# Nanobody designs against RNA polymerase III subunit RPC9

The target was DNA-directed RNA polymerase III subunit RPC9 from Prostigmata.

Target sequence: MDIVGNEKLLSNLEVLTILREMKSKKRIKEQKNVATIAYETCKYLEETPCKHQSAESVVNYLKVMKEKAFRLTKAEKLQILNQRPSTLIEVQLLIEENEERFSEEALNEMLAVVEETLPVGQIEENE

Starting nanobody, numbered sequentially along the chain: QVQLVESGGGLVQAGGSLRLSCAASGSISSSSRVGWYRQAPGKQREVVATSYRYGTTEYADSVKGRFTISRDNDKNTVDLQMNNLKPEDTADYYCRASLFIRPGEYYSYWGQGTQVTVSS

All structures and outcomes reported here came from computational prediction, and none was measured experimentally.

## CDR2 and its neighbours

The first design was Tyr54Asn/Arg96Leu. In the starting nanobody, the initial parent, Tyr54 of CDR2 lay against target Val64, Glu116 and Thr117, with a backbone hydrogen bond to Asn60. Arg96 of CDR3 formed a salt bridge with target Glu125. The variant reduced predicted binding and had no reliable pose. Loss of either the ring or the charge could have been responsible.

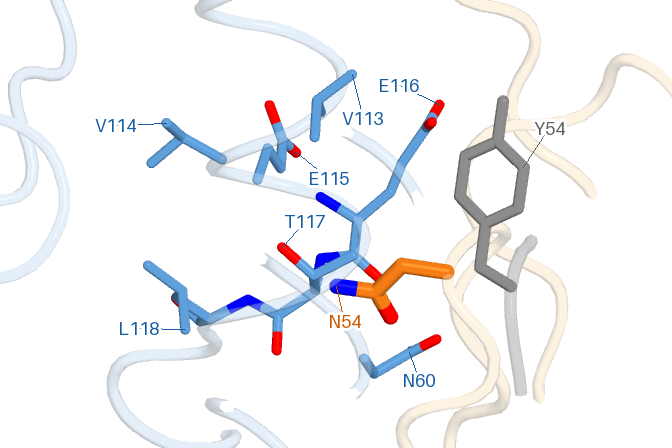
Tyr54Asn overlaid on the parent's pose near target Asn60, Glu116 and Thr117, with the old side chain gray, the new one orange and target residues blue. Only one of the repeated predictions is pictured each time, with dashes for its possible hydrogen bonds; some don't hold up in repeat predictions, and the text doesn't count them.

Tyr54Ser/Glu58Ala changed the same tyrosine and the binder's Glu58, which contacted and hydrogen-bonded to the target loop spanning Pro119 to Gln122. Modelled binding was weaker than the parent's, and the pose was uncertain. Two smaller side chains probably left too little surface against the target.

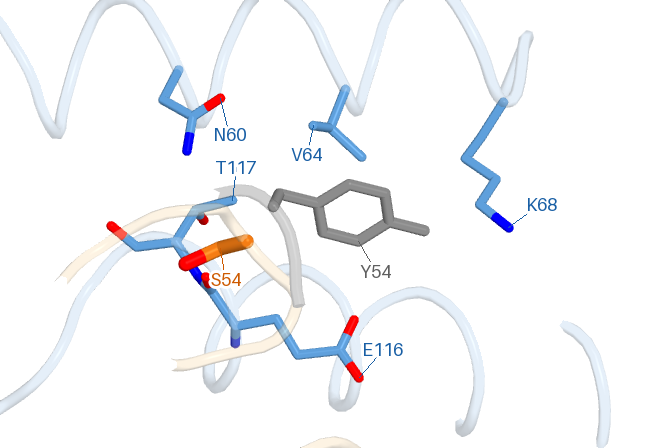
Tyr54Ser overlaid on the parent's pose near target Val64, Glu116 and Thr117.

Tyr54His/Pro103Ser paired another replacement of Tyr54 with one at CDR3 Pro103, which rested on target Leu111. Predicted binding went down, again without a dependable pose. Both replacements were more polar and may have suited the target's valine and leucine less well.

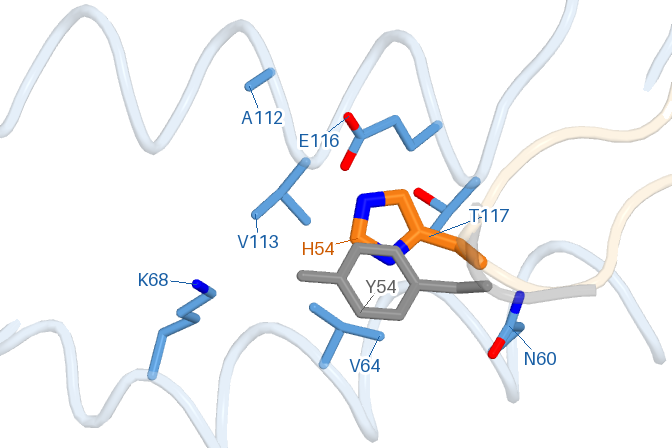
Tyr54His overlaid on the parent's pose near target Asn60, Val64 and Glu116.

## CDR3 and the flanking loops

Phe100Trp altered a CDR3 residue that touched only Ala112, in a target helix. The mutation improved predicted binding and was carried forward. Trp100 reached target Asn108 as well as Ala112 and hydrogen-bonded to Glu115, while binder Arg33 moved its salt bridge from Glu115 to Glu116. The larger indole probably helped by covering more of the helix.

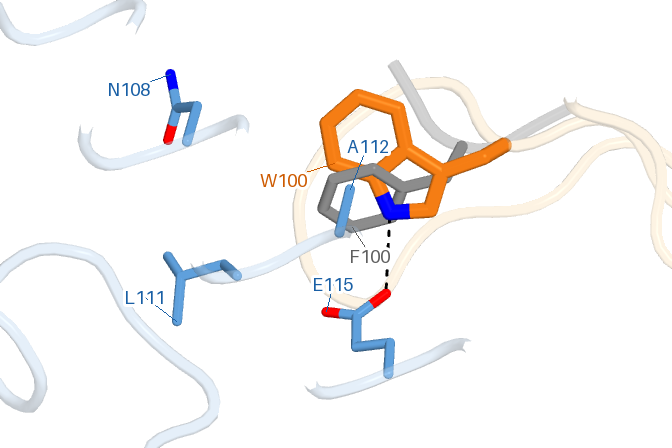
Phe100Trp beside target Asn108, Leu111, Ala112 and Glu115.

Tyr54Arg/Arg102Ser replaced the CDR2 tyrosine, which now also touched target Lys68 and Val113, and a CDR3 arginine with no stable contact. Computed binding was far weaker than the parent's, and the nanobody could not be placed with confidence. Arginine may have been a poor substitute for a ring on this partly nonpolar patch.

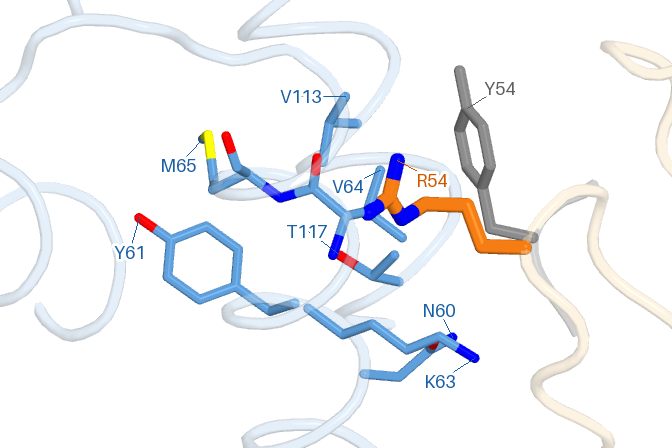
Tyr54Arg overlaid on the parent's pose near target Asn60, Val64 and Thr117.

In Gly55Arg/Tyr106Arg, the original CDR2 glycine only grazed target Asn60, whereas the CDR3 tyrosine hydrogen-bonded to Glu115 and Glu116. Predicted binding fell sharply, with no trustworthy pose. Although the site was acidic, added positive charge apparently could not replace the tyrosine's geometry or the glycine's flexibility.

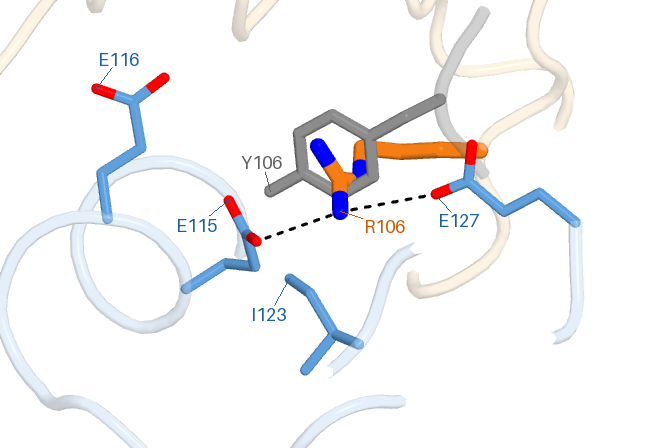
Tyr106Arg beside target Glu115 and Glu116.

Tyr106Phe/Ser108Asn removed that tyrosine's hydroxyl and changed a CDR3 serine at the edge of target Glu127. The variant greatly reduced modelled binding and left the pose unresolved. Phenylalanine cannot donate a side-chain hydrogen bond to glutamate, a plausible cause, although the second mutation may have contributed.

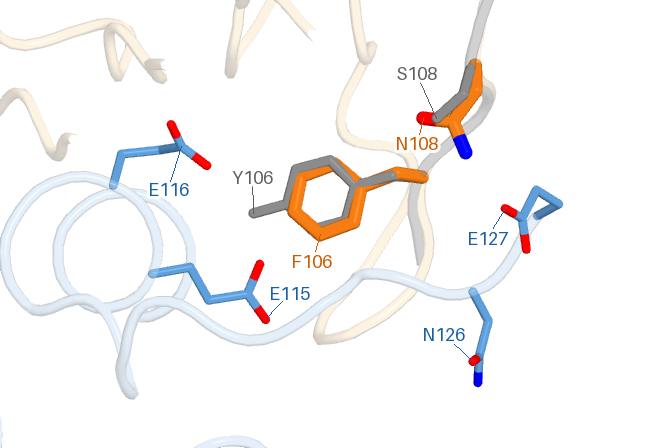
Tyr106Phe/Ser108Asn near target Glu115, Glu116 and Glu127.

Arg33Lys/Pro103Val changed the CDR1 arginine paired with target Glu116 and the proline lying against Asn108 and Leu111. Predicted binding was stronger, and this design became the parent. Lys33 formed a salt bridge with target Glu125, while binder Ser32 and Arg53 engaged Glu116. Val103 kept the Leu111 contact and added a backbone hydrogen bond to Asn108, perhaps because valine has the amide hydrogen that proline lacks. Trp100 lost its bond to Glu115, and the gain could not be assigned to either mutation alone.

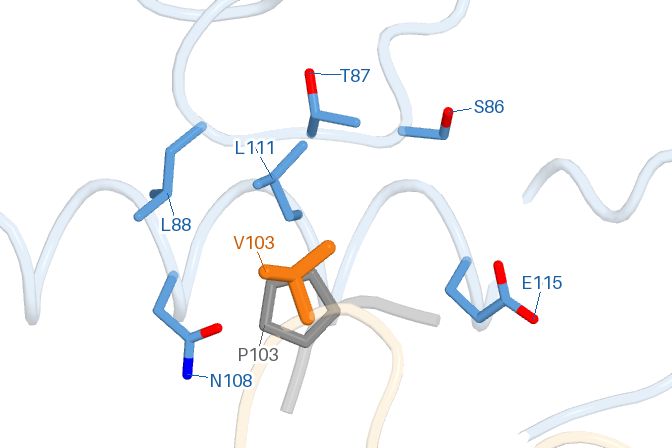
Pro103Val beside target Leu88, Asn108 and Leu111.

Trp100Tyr replaced an indole that now spanned target Asn108, Leu111, Ala112 and Glu115. Computed binding went down. Tyr100 hydrogen-bonded to the Asn108 backbone but lay against only Ala112, and binder Val103 lost its bond to Asn108. Together with the earlier phenylalanine, this suggested that a single ring covered too little of the helix.

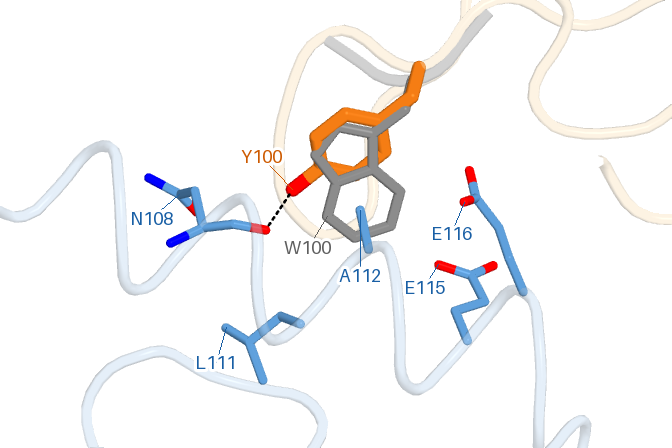
Trp100Tyr beside target Asn108, Leu111 and Ala112.

## Contacts around target residues 115 to 119, and the periphery

Thr56Asn/Tyr106Asn changed CDR2 Thr56, which touched target Pro119 and hydrogen-bonded to the Thr117 backbone, along with the tyrosine bonded to Glu115. The variant greatly reduced predicted binding and gave no credible pose. Asparagine at binder position 106 may have been too short to reach the glutamate, but this pair alone could not separate the two effects.

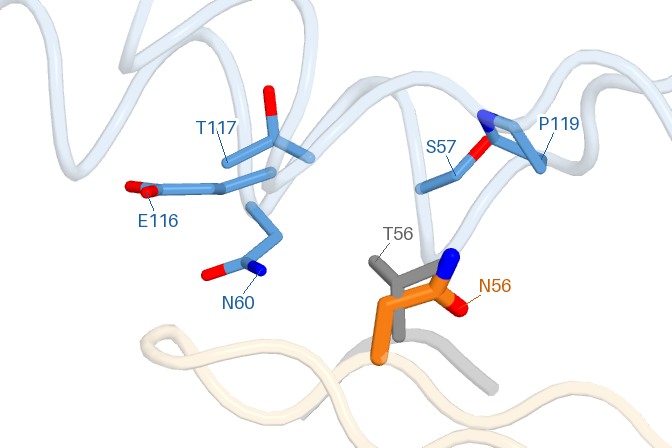
Thr56Asn beside target Asn60, Thr117 and Pro119.

Tyr52Leu/Ser108Gln replaced a CDR2 ring resting on target Glu116 and Pro119, and the serine marginally contacting Glu127. Modelled binding was much weaker than the parent's, with an uncertain pose. Branched leucine may not have reproduced the flat surface that tyrosine offered.

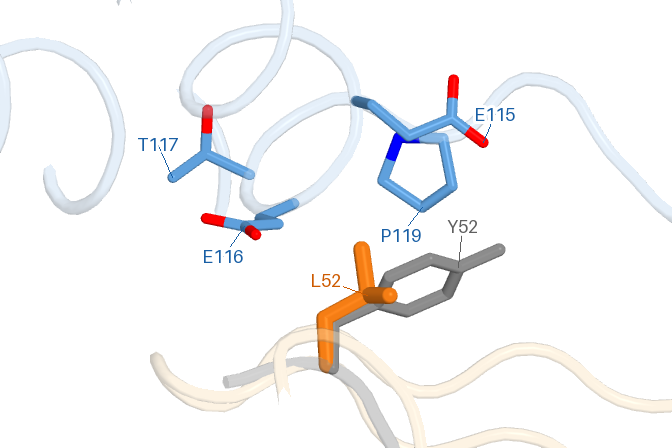
Tyr52Leu overlaid on the parent's pose near target Glu116 and Pro119.

Ser30Leu altered a CDR1 residue that had no persistent contact with the target. Predicted binding dropped steeply, and no reliable pose emerged. The contacts did not explain this result, although a change in loop conformation was possible.

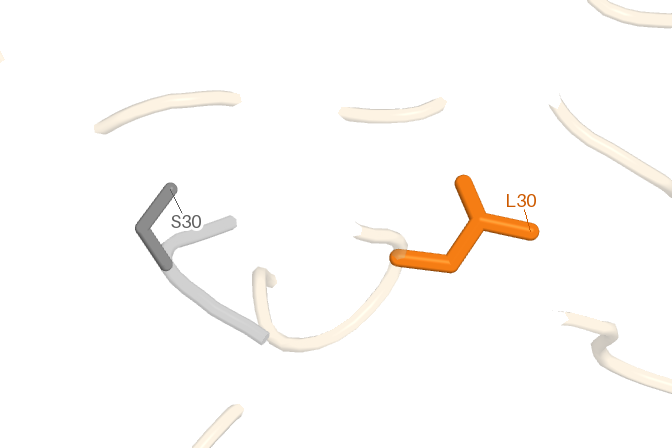
Ser30Leu overlaid on the parent's pose, with no target residue close enough to be drawn.

Tyr52Lys/Ile101Ala again removed the ring beside target Glu116 and Pro119, and shortened a CDR3 residue whose backbone bonded to Asn108. The variant greatly reduced computed binding and could not be positioned reliably. Like leucine, lysine lacked an aromatic face, though the isoleucine may also have supported CDR3.

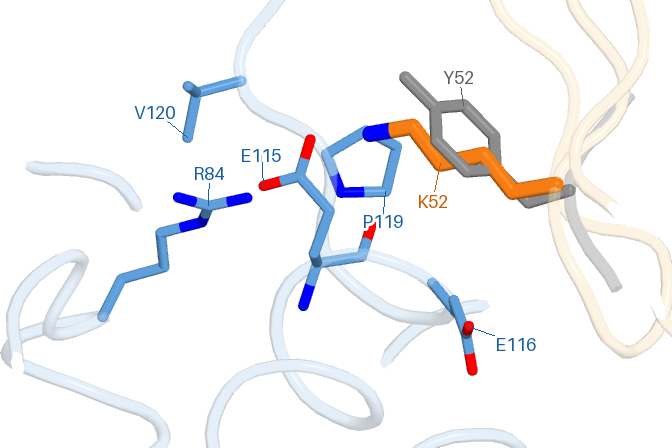
Tyr52Lys overlaid on the parent's pose near target Glu115, Glu116 and Pro119.

Thr56Ser/Arg102Asn changed the threonine contacting target Thr117 and Pro119, and an arginine that only brushed Asn108. Predicted binding was far weaker, and the pose was unresolved. Serine retained the hydroxyl but offered less surface to the proline. Loss of Arg102, shared with an earlier unfavorable design, was another possible cause.

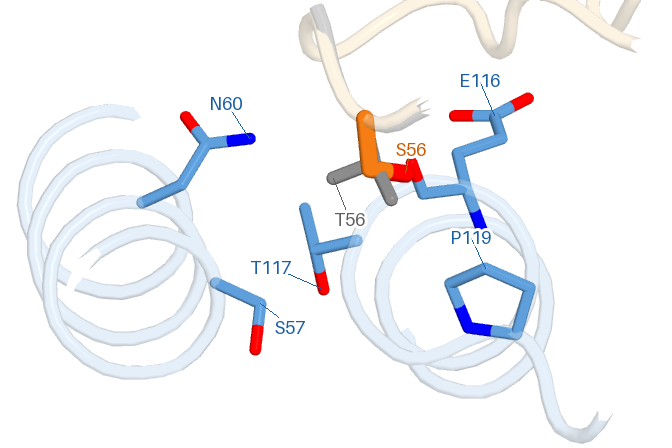
Thr56Ser overlaid on the parent's pose near target Thr117 and Pro119.

Tyr54Asn/Gly104Arg revisited the tyrosine on target Val64, Glu116 and Thr117, together with a CDR3 glycine in slight contact with Asn126. Modelled binding fell sharply, without a dependable pose. Every replacement of Tyr54 had accompanied a decline, suggesting that its large ring mattered, although none was tested alone.

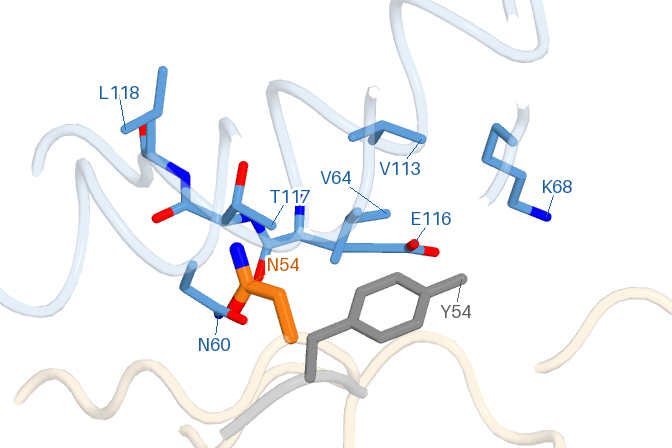
Tyr54Asn overlaid on the parent's pose near target Val64, Glu116 and Thr117.

Thr56Asn/Thr57Ile changed the threonine at target Thr117 and Pro119 and its neighbour, which made no stable contact. The variant improved predicted binding and became the parent. The pose shifted, and Asn56 hydrogen-bonded to the backbone of target Glu115, Glu116 and Leu118 while lying against Glu116, Thr117 and Pro119. Binder Tyr37 and Val47 reached target Glu127 and Ile123, respectively, and Lys33 lost its bridge to Glu125.

An amide, able both to donate and to accept hydrogen bonds, probably suited the exposed backbone at the end of the target helix. Ile57 still made no stable contact but may have acted indirectly. The result also pointed to Tyr106Asn as the likelier liability in the earlier Thr56Asn design.

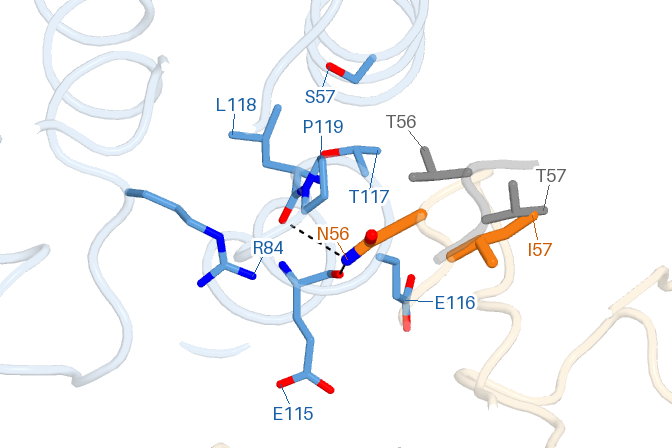
Thr56Asn/Thr57Ile near target Glu115, Glu116, Thr117, Leu118 and Pro119.

Tyr106Asn/Ser108Asp replaced the tyrosine bonded to target Glu115 and a serine that now had no lasting contact. Predicted binding was far weaker than the parent's, and the pose was uncertain. The tyrosine's hydrogen bond was presumably lost, and aspartate may have been repelled by the target's acidic tail.

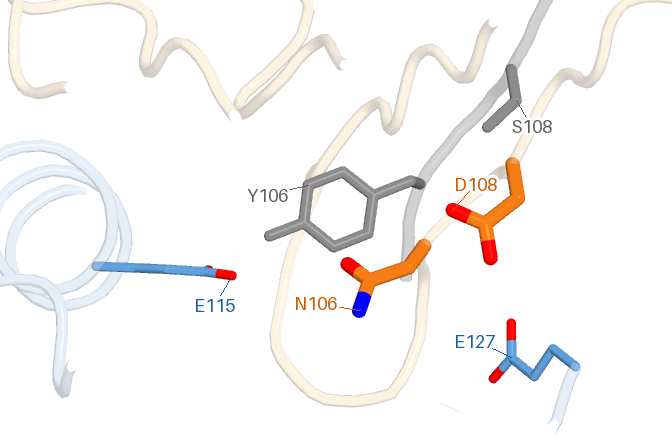
Tyr106Asn/Ser108Asp near target Glu115 and Glu127.

## The interface as a whole

The best design overall was Arg33Lys/Thr56Asn/Thr57Ile/Phe100Trp/Pro103Val. Its predicted binding was far stronger than that of the starting nanobody, although the modelled interface was only moderately confident.

Final sequence: QVQLVESGGGLVQAGGSLRLSCAASGSISSSSKVGWYRQAPGKQREVVATSYRYGNIEYADSVKGRFTISRDNDKNTVDLQMNNLKPEDTADYYCRASLWIRVGEYYSYWGQGTQVTVSS

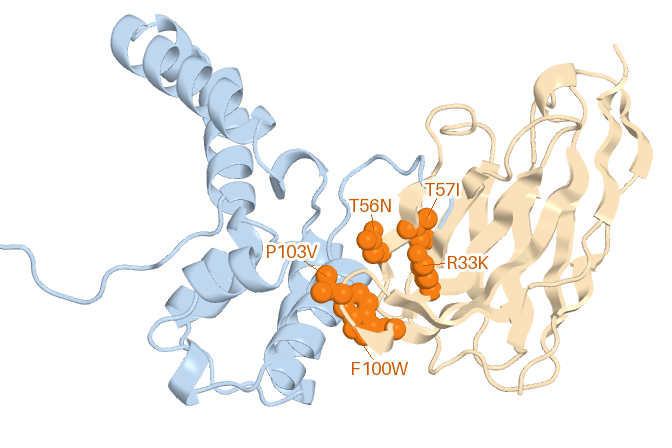
The final complex, with the target pale blue, the binder pale orange and side chains differing from the start shown as orange spheres.

The predictions favored a binder that covered the target helix from Asn108 to Thr117 and followed the loop beyond it. In CDR3, this meant a large aromatic Trp100 over target Asn108, Leu111 and Ala112, a nonpolar Val103 with its backbone available to Asn108, and a Tyr106 hydroxyl for Glu115. In CDR2, they favored rings at Tyr52 and Tyr54, around target Glu116 and Val64, and an Asn56 amide against the target backbone, accompanied by Ile57. Binder Glu58 bonded to the backbone of target Val120 to Gln122, while Arg53 and Lys33 supplied positive charge for Glu116 and Glu127.

The predictions disfavored a smaller ring at binder position 100 and leucine at position 30, each shown by a single mutation. On the less direct evidence of paired mutations, they also argued against replacing Tyr52, Tyr54 or Tyr106, even with basic residues that might seem to complement this acidic surface.